# Nanobody variants against CutA

The target is the divalent-cation tolerance protein CutA from the Microgenomates group.

Target sequence: MITGRRSVTMYYQVFVSAENQTQANDIVEVIVGKKLASGGMITHGPSRFWWKGKIASVDYYNISLFTIEKKYRDLENEVRRISPEEVSMIWRIPLDANPEFFKWIDQSLA

Starting nanobody, numbered sequentially rather than by an antibody scheme: QVQLVETGGGLVQPGGSLRLSCTASGFTFSYYRMNWVRQAPGKGLEWLSGISPFLGTTYYADSVKGRFTISRDNAKNTLYLQMNSLQPDDTAVYFCAREDLSRGRRILDYWGQGTQVTVSS

Predicted starting complex, target first:
Amino acid sequence: MITGRRSVTMYYQVFVSAENQTQANDIVEVIVGKKLASGGMITHGPSRFWWKGKIASVDYYNISLFTIEKKYRDLENEVRRISPEEVSMIWRIPLDANPEFFKWIDQSLA
Amino acid sequence: QVQLVETGGGLVQPGGSLRLSCTASGFTFSYYRMNWVRQAPGKGLEWLSGISPFLGTTYYADSVKGRFTISRDNAKNTLYLQMNSLQPDDTAVYFCAREDLSRGRRILDYWGQGTQVTVSS
């Protein structure tokens, strides 16, 4: 399995929080438009968070983005610049997927 | 260096049409929402229209809906405004402006010099 290591390209699913639909749409537009991610999907729903000593109950947004290692730092920096949130939730997980999906990501970010 | 240059202004009779162009350089045009704004003599700035970079979604002020059409050609780094059914109240300097998003606020951060449109009989 040594050949399964991604020494050349690492792929990620990146998640970014948003407080409402307008904010989520704005973030996706900037990030995808600047080719920091190949695409973005928005979901939302009932959410519970510890926040300043209380449990907040909110309808919260989660943006799912697809990108590569060399774009991630710029993606994170751009989200931090454009988001109004006091604490933006930005995280990533490694993406292992079918070759056609990887090819599309690469071509979209070229 | 960011530059926006408007062309296509001029004198037109009421009911006439003009097409404005805005040529962009010094930045990646296809990344940004672009807008048209005008300033009538002795008046403040009036936002007219915007167009998104990714989906091409268009937005219009009520004052120009149905008469003005915004479009863009990302391959030519050019923004357009087709203005039909022009009236004397449309007389103004027309500006092309780039839009940026920062801390949840949309701002117009770079502007062209403007092009004069005069609607008069």

All structures and outcomes here are computational predictions for the interface, not measurements.

Round 1. The swaps are R33K/L101V. In the starting design, which is the initial reference, CDR1 Arg33 forms salt bridges with target Asp26 and Glu29. CDR3 Leu101 rests against target Asp26, Val30 and Ile82, with a backbone hydrogen bond to Arg81. Variant versus reference in predicted binding: a large advantage to the reference. No reliable bound pose emerges. Both shorter side chains may fail to reach their partners, but their effects cannot be separated.

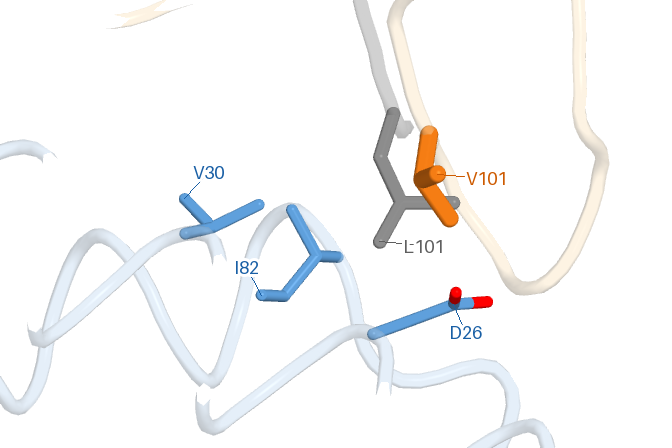
L101V near target Asp26, Val30 and Ile82, with the old side chain gray, the new one orange and target residues blue. Each close-up shows one of several predicted models, with close polar atoms joined by dashes; the text goes by what most predictions agree on, which may be fewer bonds.

Round 2. D100Q replaces the CDR3 aspartate that forms a salt bridge with target Arg81. Given this swap, the variant is expected to fall short of the reference in binding. It cannot be placed on the target with confidence. Glutamine is polar but neutral, so the lost charge pairing is a likely cause.

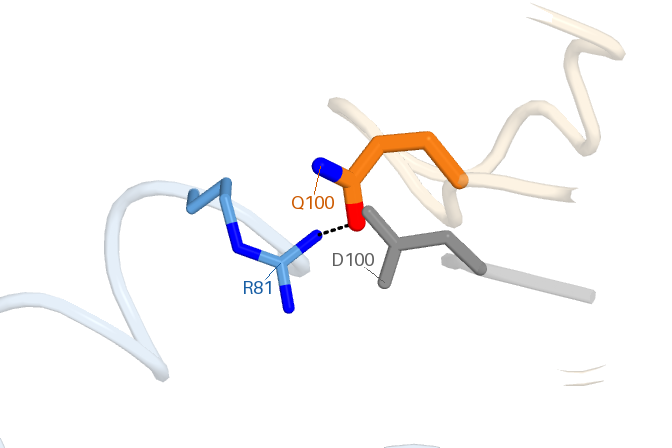
D100Q beside target Arg81.

Round 3. G104D alters the CDR3 glycine whose backbone hydrogen-bonds to that of target Ile82. With G104D, the binder is expected to bind far less tightly. Its pose is uncertain. Aspartate adds bulk and charge where the chains run close together, probably a poor match for the nonpolar target residues Ile82 and Pro84.

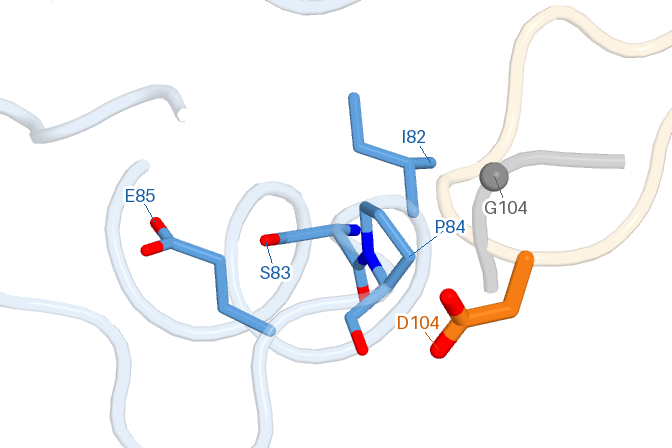
G104D laid onto the reference pose, with target Ile82, Ser83, Pro84 and Glu85.

Round 4. R106H changes the CDR3 arginine that forms salt bridges with target Asp26 and Glu29. With histidine in place, the target is predicted to be engaged about as well as by the reference. His106 hydrogen-bonds to target Asp26, suggesting that this position can do without the salt bridges. The reference keeps arginine.

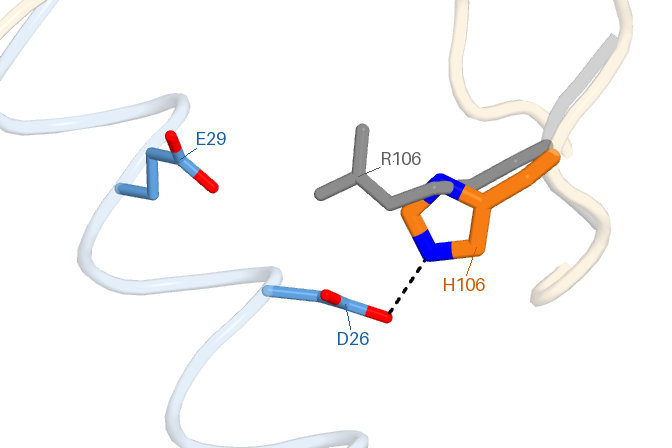
R106H with target Asp26 and Glu29.

Round 5. L101Y/R106Y puts tyrosine at two CDR3 sites: Leu101, which lies against target Asp26, Val30 and Ile82, and Arg106, which pairs with target Asp26 and Glu29. In modelled binding, the advantage goes to the reference by a wide margin. The variant has no dependable pose. Since position 106 tolerates a histidine ring, crowding at 101 is the likelier cause, though neither swap is isolated.

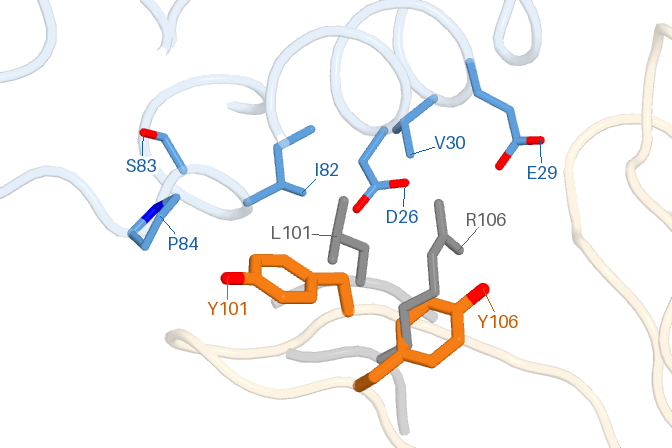
L101Y/R106Y overlaid on the reference pose, with target Asp26, Glu29, Val30, Ile82, Ser83 and Pro84.

Round 6. Y31Q removes the CDR1 ring that leans on target Lys34. Given Y31Q, the variant is expected to fall far short of the reference in binding. No convincing complex is obtained. An aromatic face suits both the hydrocarbon stem and the charged tip of lysine, and a flexible amide probably cannot offer the same support.

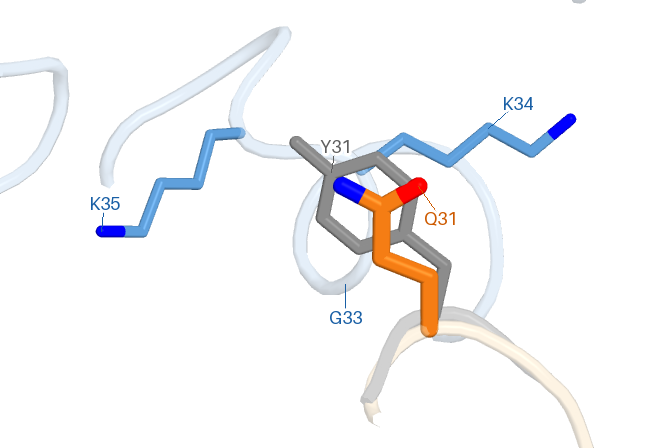
Y31Q near target Gly33, Lys34 and Lys35.

Round 7. P53I replaces a CDR2 proline that only grazes target Glu29. With P53I, the binder is expected to bind more tightly. Ile53 makes a backbone hydrogen bond to target Glu29 and packs against Glu29 and Gly33, while binder Phe54 also gains contact with Glu29. Removing proline frees a backbone amide and relaxes the loop, which may let it settle onto the target helix. This variant becomes the reference.

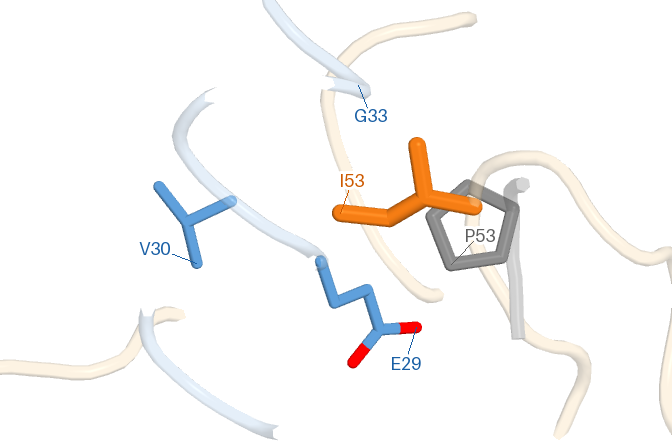
P53I with target Glu29, Val30 and Gly33.

Round 8. The swaps are R33H/G104Y. Binder Arg33 now packs against target Glu29 and forms a salt bridge with it, and binder Gly104 pairs backbone to backbone with target Ile82. With both swaps in place, predicted engagement is far worse than for the reference. The bound arrangement is unresolved. Histidine's shorter reach and weaker charge, tyrosine's bulk, or both could be responsible.

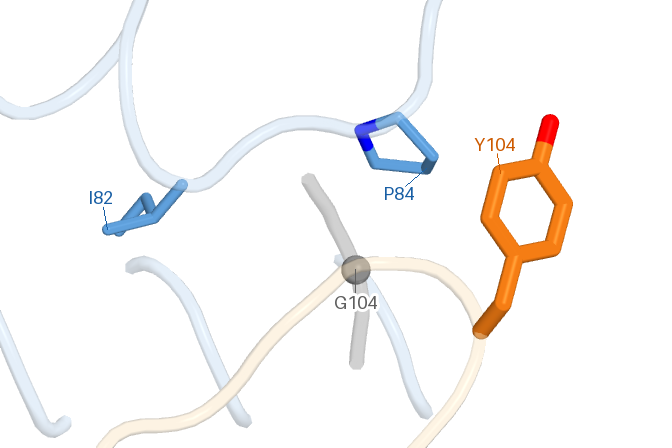
G104Y laid onto the reference pose, beside target Ile82 and Pro84.

Round 9. G104M gives a flexible, nonpolar side chain to the CDR3 glycine that bonds to the backbone of target Ile82. G104M versus the reference in computed binding: advantage to the reference. Met104 keeps that bond and touches target Gln23, Asp26, Ile27, Ile82 and Pro84. Binder Ile53 gains contact with target Val30, but binder Leu101 loses it. The added bulk may unseat the leucine, at a cost the new contacts do not repay.

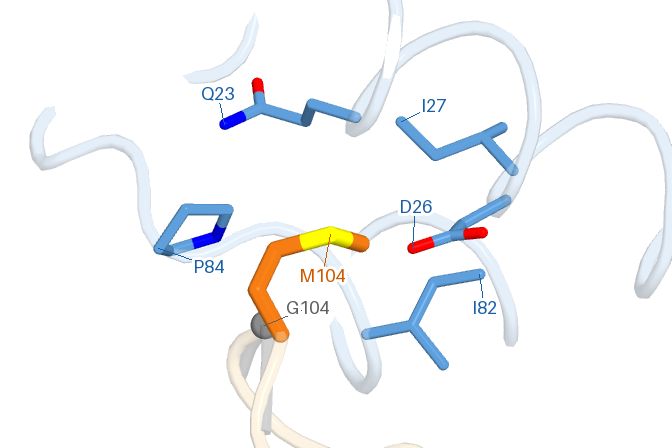
G104M among target Gln23, Asp26, Ile27, Ile82 and Pro84.

Round 10. S102V/R103K changes neighbours in CDR3. Ser102 only brushes target Arg81 and Ile82. Binder Arg103 hydrogen-bonds to the backbone of target Arg80 and Ser83, and its main chain pairs with those of Arg81 and Ile82. Given these swaps, the variant is expected to surpass the reference in binding. Val102 remains a marginal contact, and Lys103 keeps the bonds except that to target Ser83. The contacts do not explain the gain, and neither swap can be credited alone. Both are carried forward.

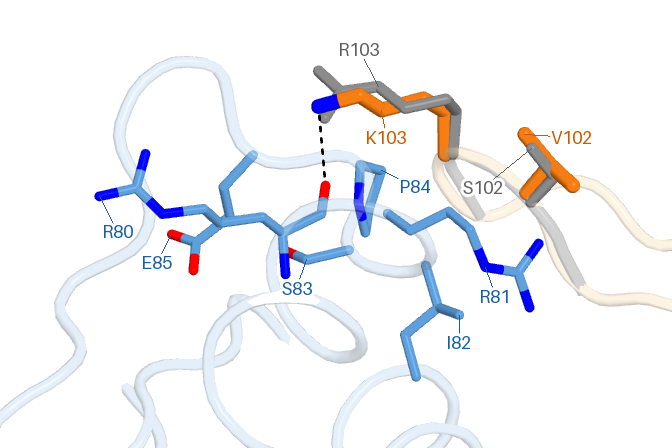
S102V/R103K along target Arg80 through Glu85.

Round 11. R33W/D100S replaces binder Arg33 and Asp100, the salt-bridge partners of target Glu29 and Arg81 respectively. With these swaps, the binder is expected to bind less tightly. Trp33 covers target Asp26, Glu29 and Val30 and hydrogen-bonds to Glu29, while Ser100 hardly reaches Arg81. Binder Phe54 and Leu55 gain backbone hydrogen bonds to target Glu29, but binder Arg106 loses its bridge to that residue and Ile53 leaves target Gly33. The lost charge pairs plausibly outweigh the new contacts.

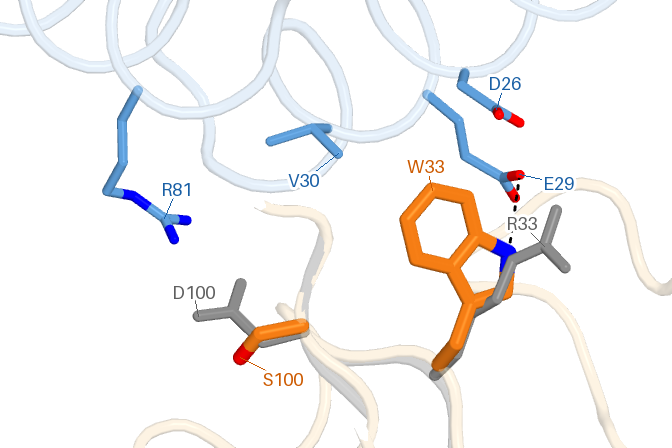
R33W/D100S with target Asp26, Glu29, Val30 and Arg81.

Round 12. I53N replaces the CDR2 isoleucine that sits against target Glu29 and Gly33, with a backbone hydrogen bond to Glu29. With asparagine in place, the target is predicted to be engaged about as well as by the reference. Asn53 makes only faint contact, and binder Phe54 loses target Gly33. However, binder Tyr32 now meets target Lys34, and binder Ser52 hydrogen-bonds to target Glu29. The gain in round 7 may therefore owe more to losing proline than to isoleucine itself. Ile53 stays.

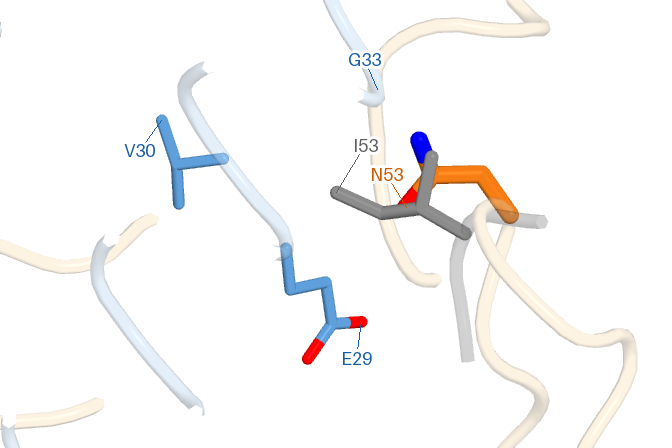
I53N near target Glu29, Val30 and Gly33.

Round 13. L101F exchanges the CDR3 leucine lying on target Asp26, Val30 and Ile82 for an aromatic residue. L101F versus the reference in predicted binding: a large advantage to the reference. Phe101 touches the same residues, but binder Phe54 loses contact with target Val32. The rigid ring may fit this patch poorly and shift the nanobody enough to disturb CDR2.

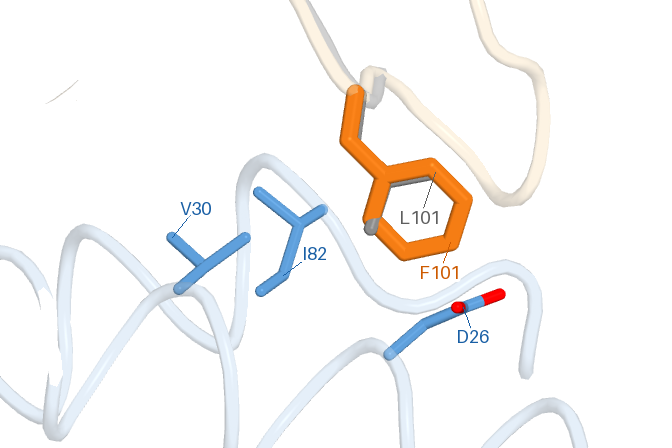
L101F against target Asp26, Val30 and Ile82.

Round 14. D100E lengthens the CDR3 acid that pairs with target Arg81. Given D100E, the variant is expected to trail the reference in binding. Glu100 keeps the salt bridge, while binder Ile53 loses its packing against target Gly33. Charge alone appears insufficient, and aspartate's shorter reach may set a better spacing between the proteins.

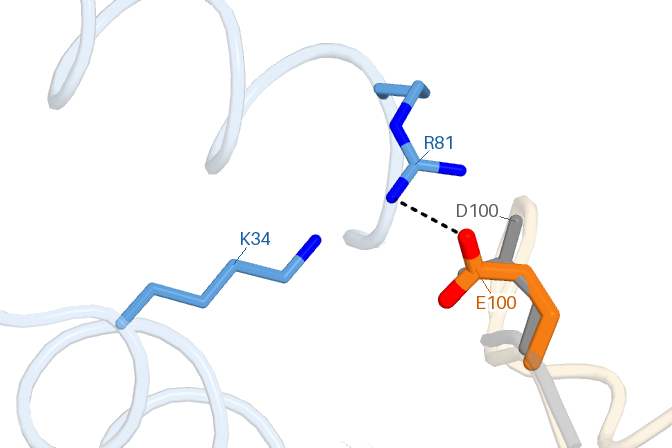
D100E with target Lys34 and Arg81.

Round 15. The swaps are V102D/K103W. Binder Val102 skims target Arg81 and Ile82, and binder Lys103 hydrogen-bonds to the target backbone from Arg80 to Ile82. With this pair, the binder is expected to bind far less tightly. No trustworthy pose results. Tryptophan may be unable to mimic lysine's bond to the backbone, or aspartate may be costly to shield from water.

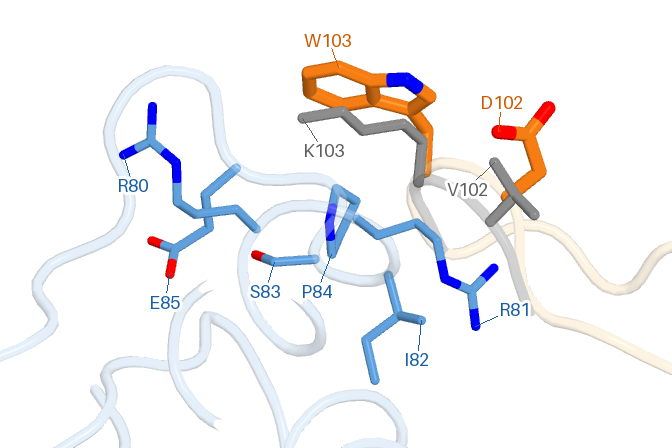
V102D/K103W along target Arg80 through Glu85.

Round 16. R33I/D100T puts neutral, branched residues where the binder forms salt bridges with target Glu29 and Arg81. With these in place, modelled engagement is far worse than for the reference. Ile33 scarcely meets target Glu29, Thr100 hydrogen-bonds to target Arg81, and binder Arg106 loses its bridge to Glu29. As in round 11, the missing charge pairs are the probable cause, with the share of each unknown.

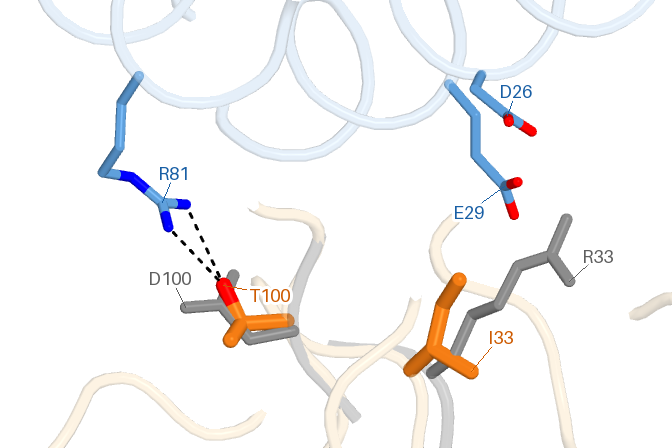
R33I/D100T with target Asp26, Glu29 and Arg81.

Round 17. L101W places an indole where the CDR3 leucine meets target Asp26, Val30 and Ile82. In computed binding, the advantage lies heavily with the reference. The variant cannot be positioned reliably. Together with the phenylalanine result, this suggests a patch that accommodates leucine's shape but not a broad ring.

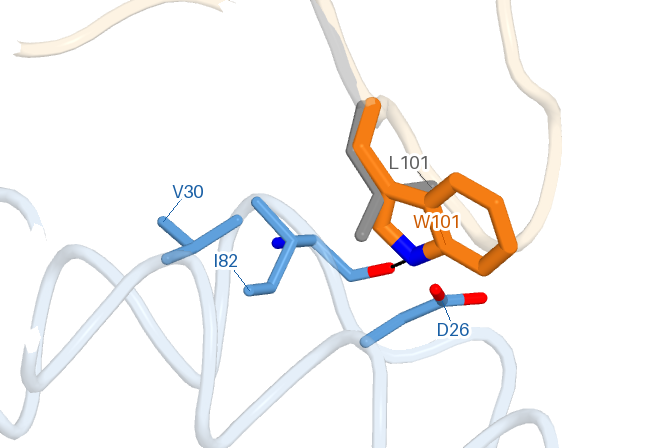
L101W near target Asp26, Val30 and Ile82.

Round 18. R106W places an indole where the CDR3 arginine pairs with target Asp26 and Glu29. Given R106W, the variant is expected to surpass the reference in binding. Trp106 hydrogen-bonds to target Asp26 and packs against Asp26 and Val30, and binder Arg33 regains its salt bridge with Asp26. Tryptophan probably helps by combining a hydrogen-bond donor with a wide nonpolar face, and it may also end competition between arginines for the same acids. This variant becomes the reference.

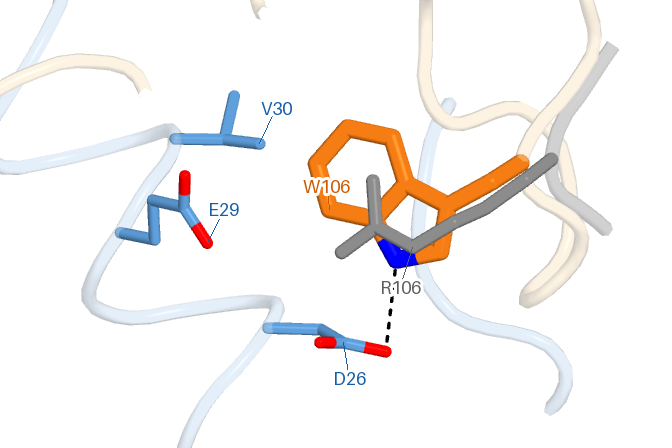
R106W with target Asp26, Glu29 and Val30.

Round 19. W106N substitutes a small amide for the CDR3 ring that bonds to target Asp26 and covers Asp26 and Val30. With W106N, the binder is expected to bind far less tightly. Its placement is uncertain. Asparagine can donate a hydrogen bond, but it likely lacks the reach and surface of tryptophan, arginine or histidine. Trp106 stays.

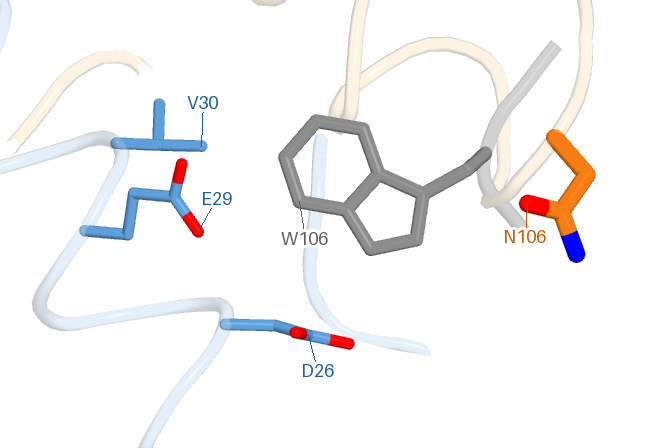
W106N overlaid on the reference pose, with target Asp26, Glu29 and Val30.

The best design overall comes from round 18 and carries P53I/S102V/R103K/R106W. Its predicted binding is far better than that of the start, and its interface is modelled with confidence.

Final sequence: QVQLVETGGGLVQPGGSLRLSCTASGFTFSYYRMNWVRQAPGKGLEWLSGISIFLGTTYYADSVKGRFTISRDNAKNTLYLQMNSLQPDDTAVYFCAREDLVKGRWILDYWGQGTQVTVSS

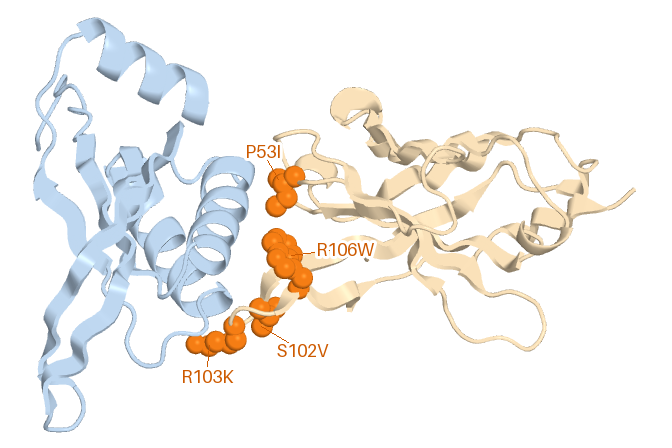
The whole final complex, with the target pale blue, the binder pale orange and side chains that differ from the start as orange spheres.

The predictions favor a binder that grips both the target's helical face from Asp26 to Lys34 and its segment from Arg80 to Ile82. Along the first, they favor aromatic Tyr31 against target Lys34 and Arg33 bridging target Asp26 and Glu29, although binder position 33 is only ever varied alongside another site. In CDR2, isoleucine or asparagine is preferred to proline at 53, next to Phe54, which covers target Glu29, Val32 and Gly33.

In CDR3, they favor the short acid Asp100 opposite target Arg81, and leucine at 101 against target Asp26, Val30 and Ile82. Binder Lys103 and Gly104 pair with the target backbone, with Val102 and Lys103 supported only as a combination. At binder position 106, the best of the residues tried is tryptophan, a large ring that can also hydrogen-bond to target Asp26.

The predictions disfavor binder variants with aromatic rings at 101, added side chains at 104, a neutral or longer residue at 100, glutamine at 31, asparagine at 106, or Asp102 together with Trp103. Extra contacts tend not to pay when they displace the salt bridges of Arg33 and Asp100 or the packing of Leu101.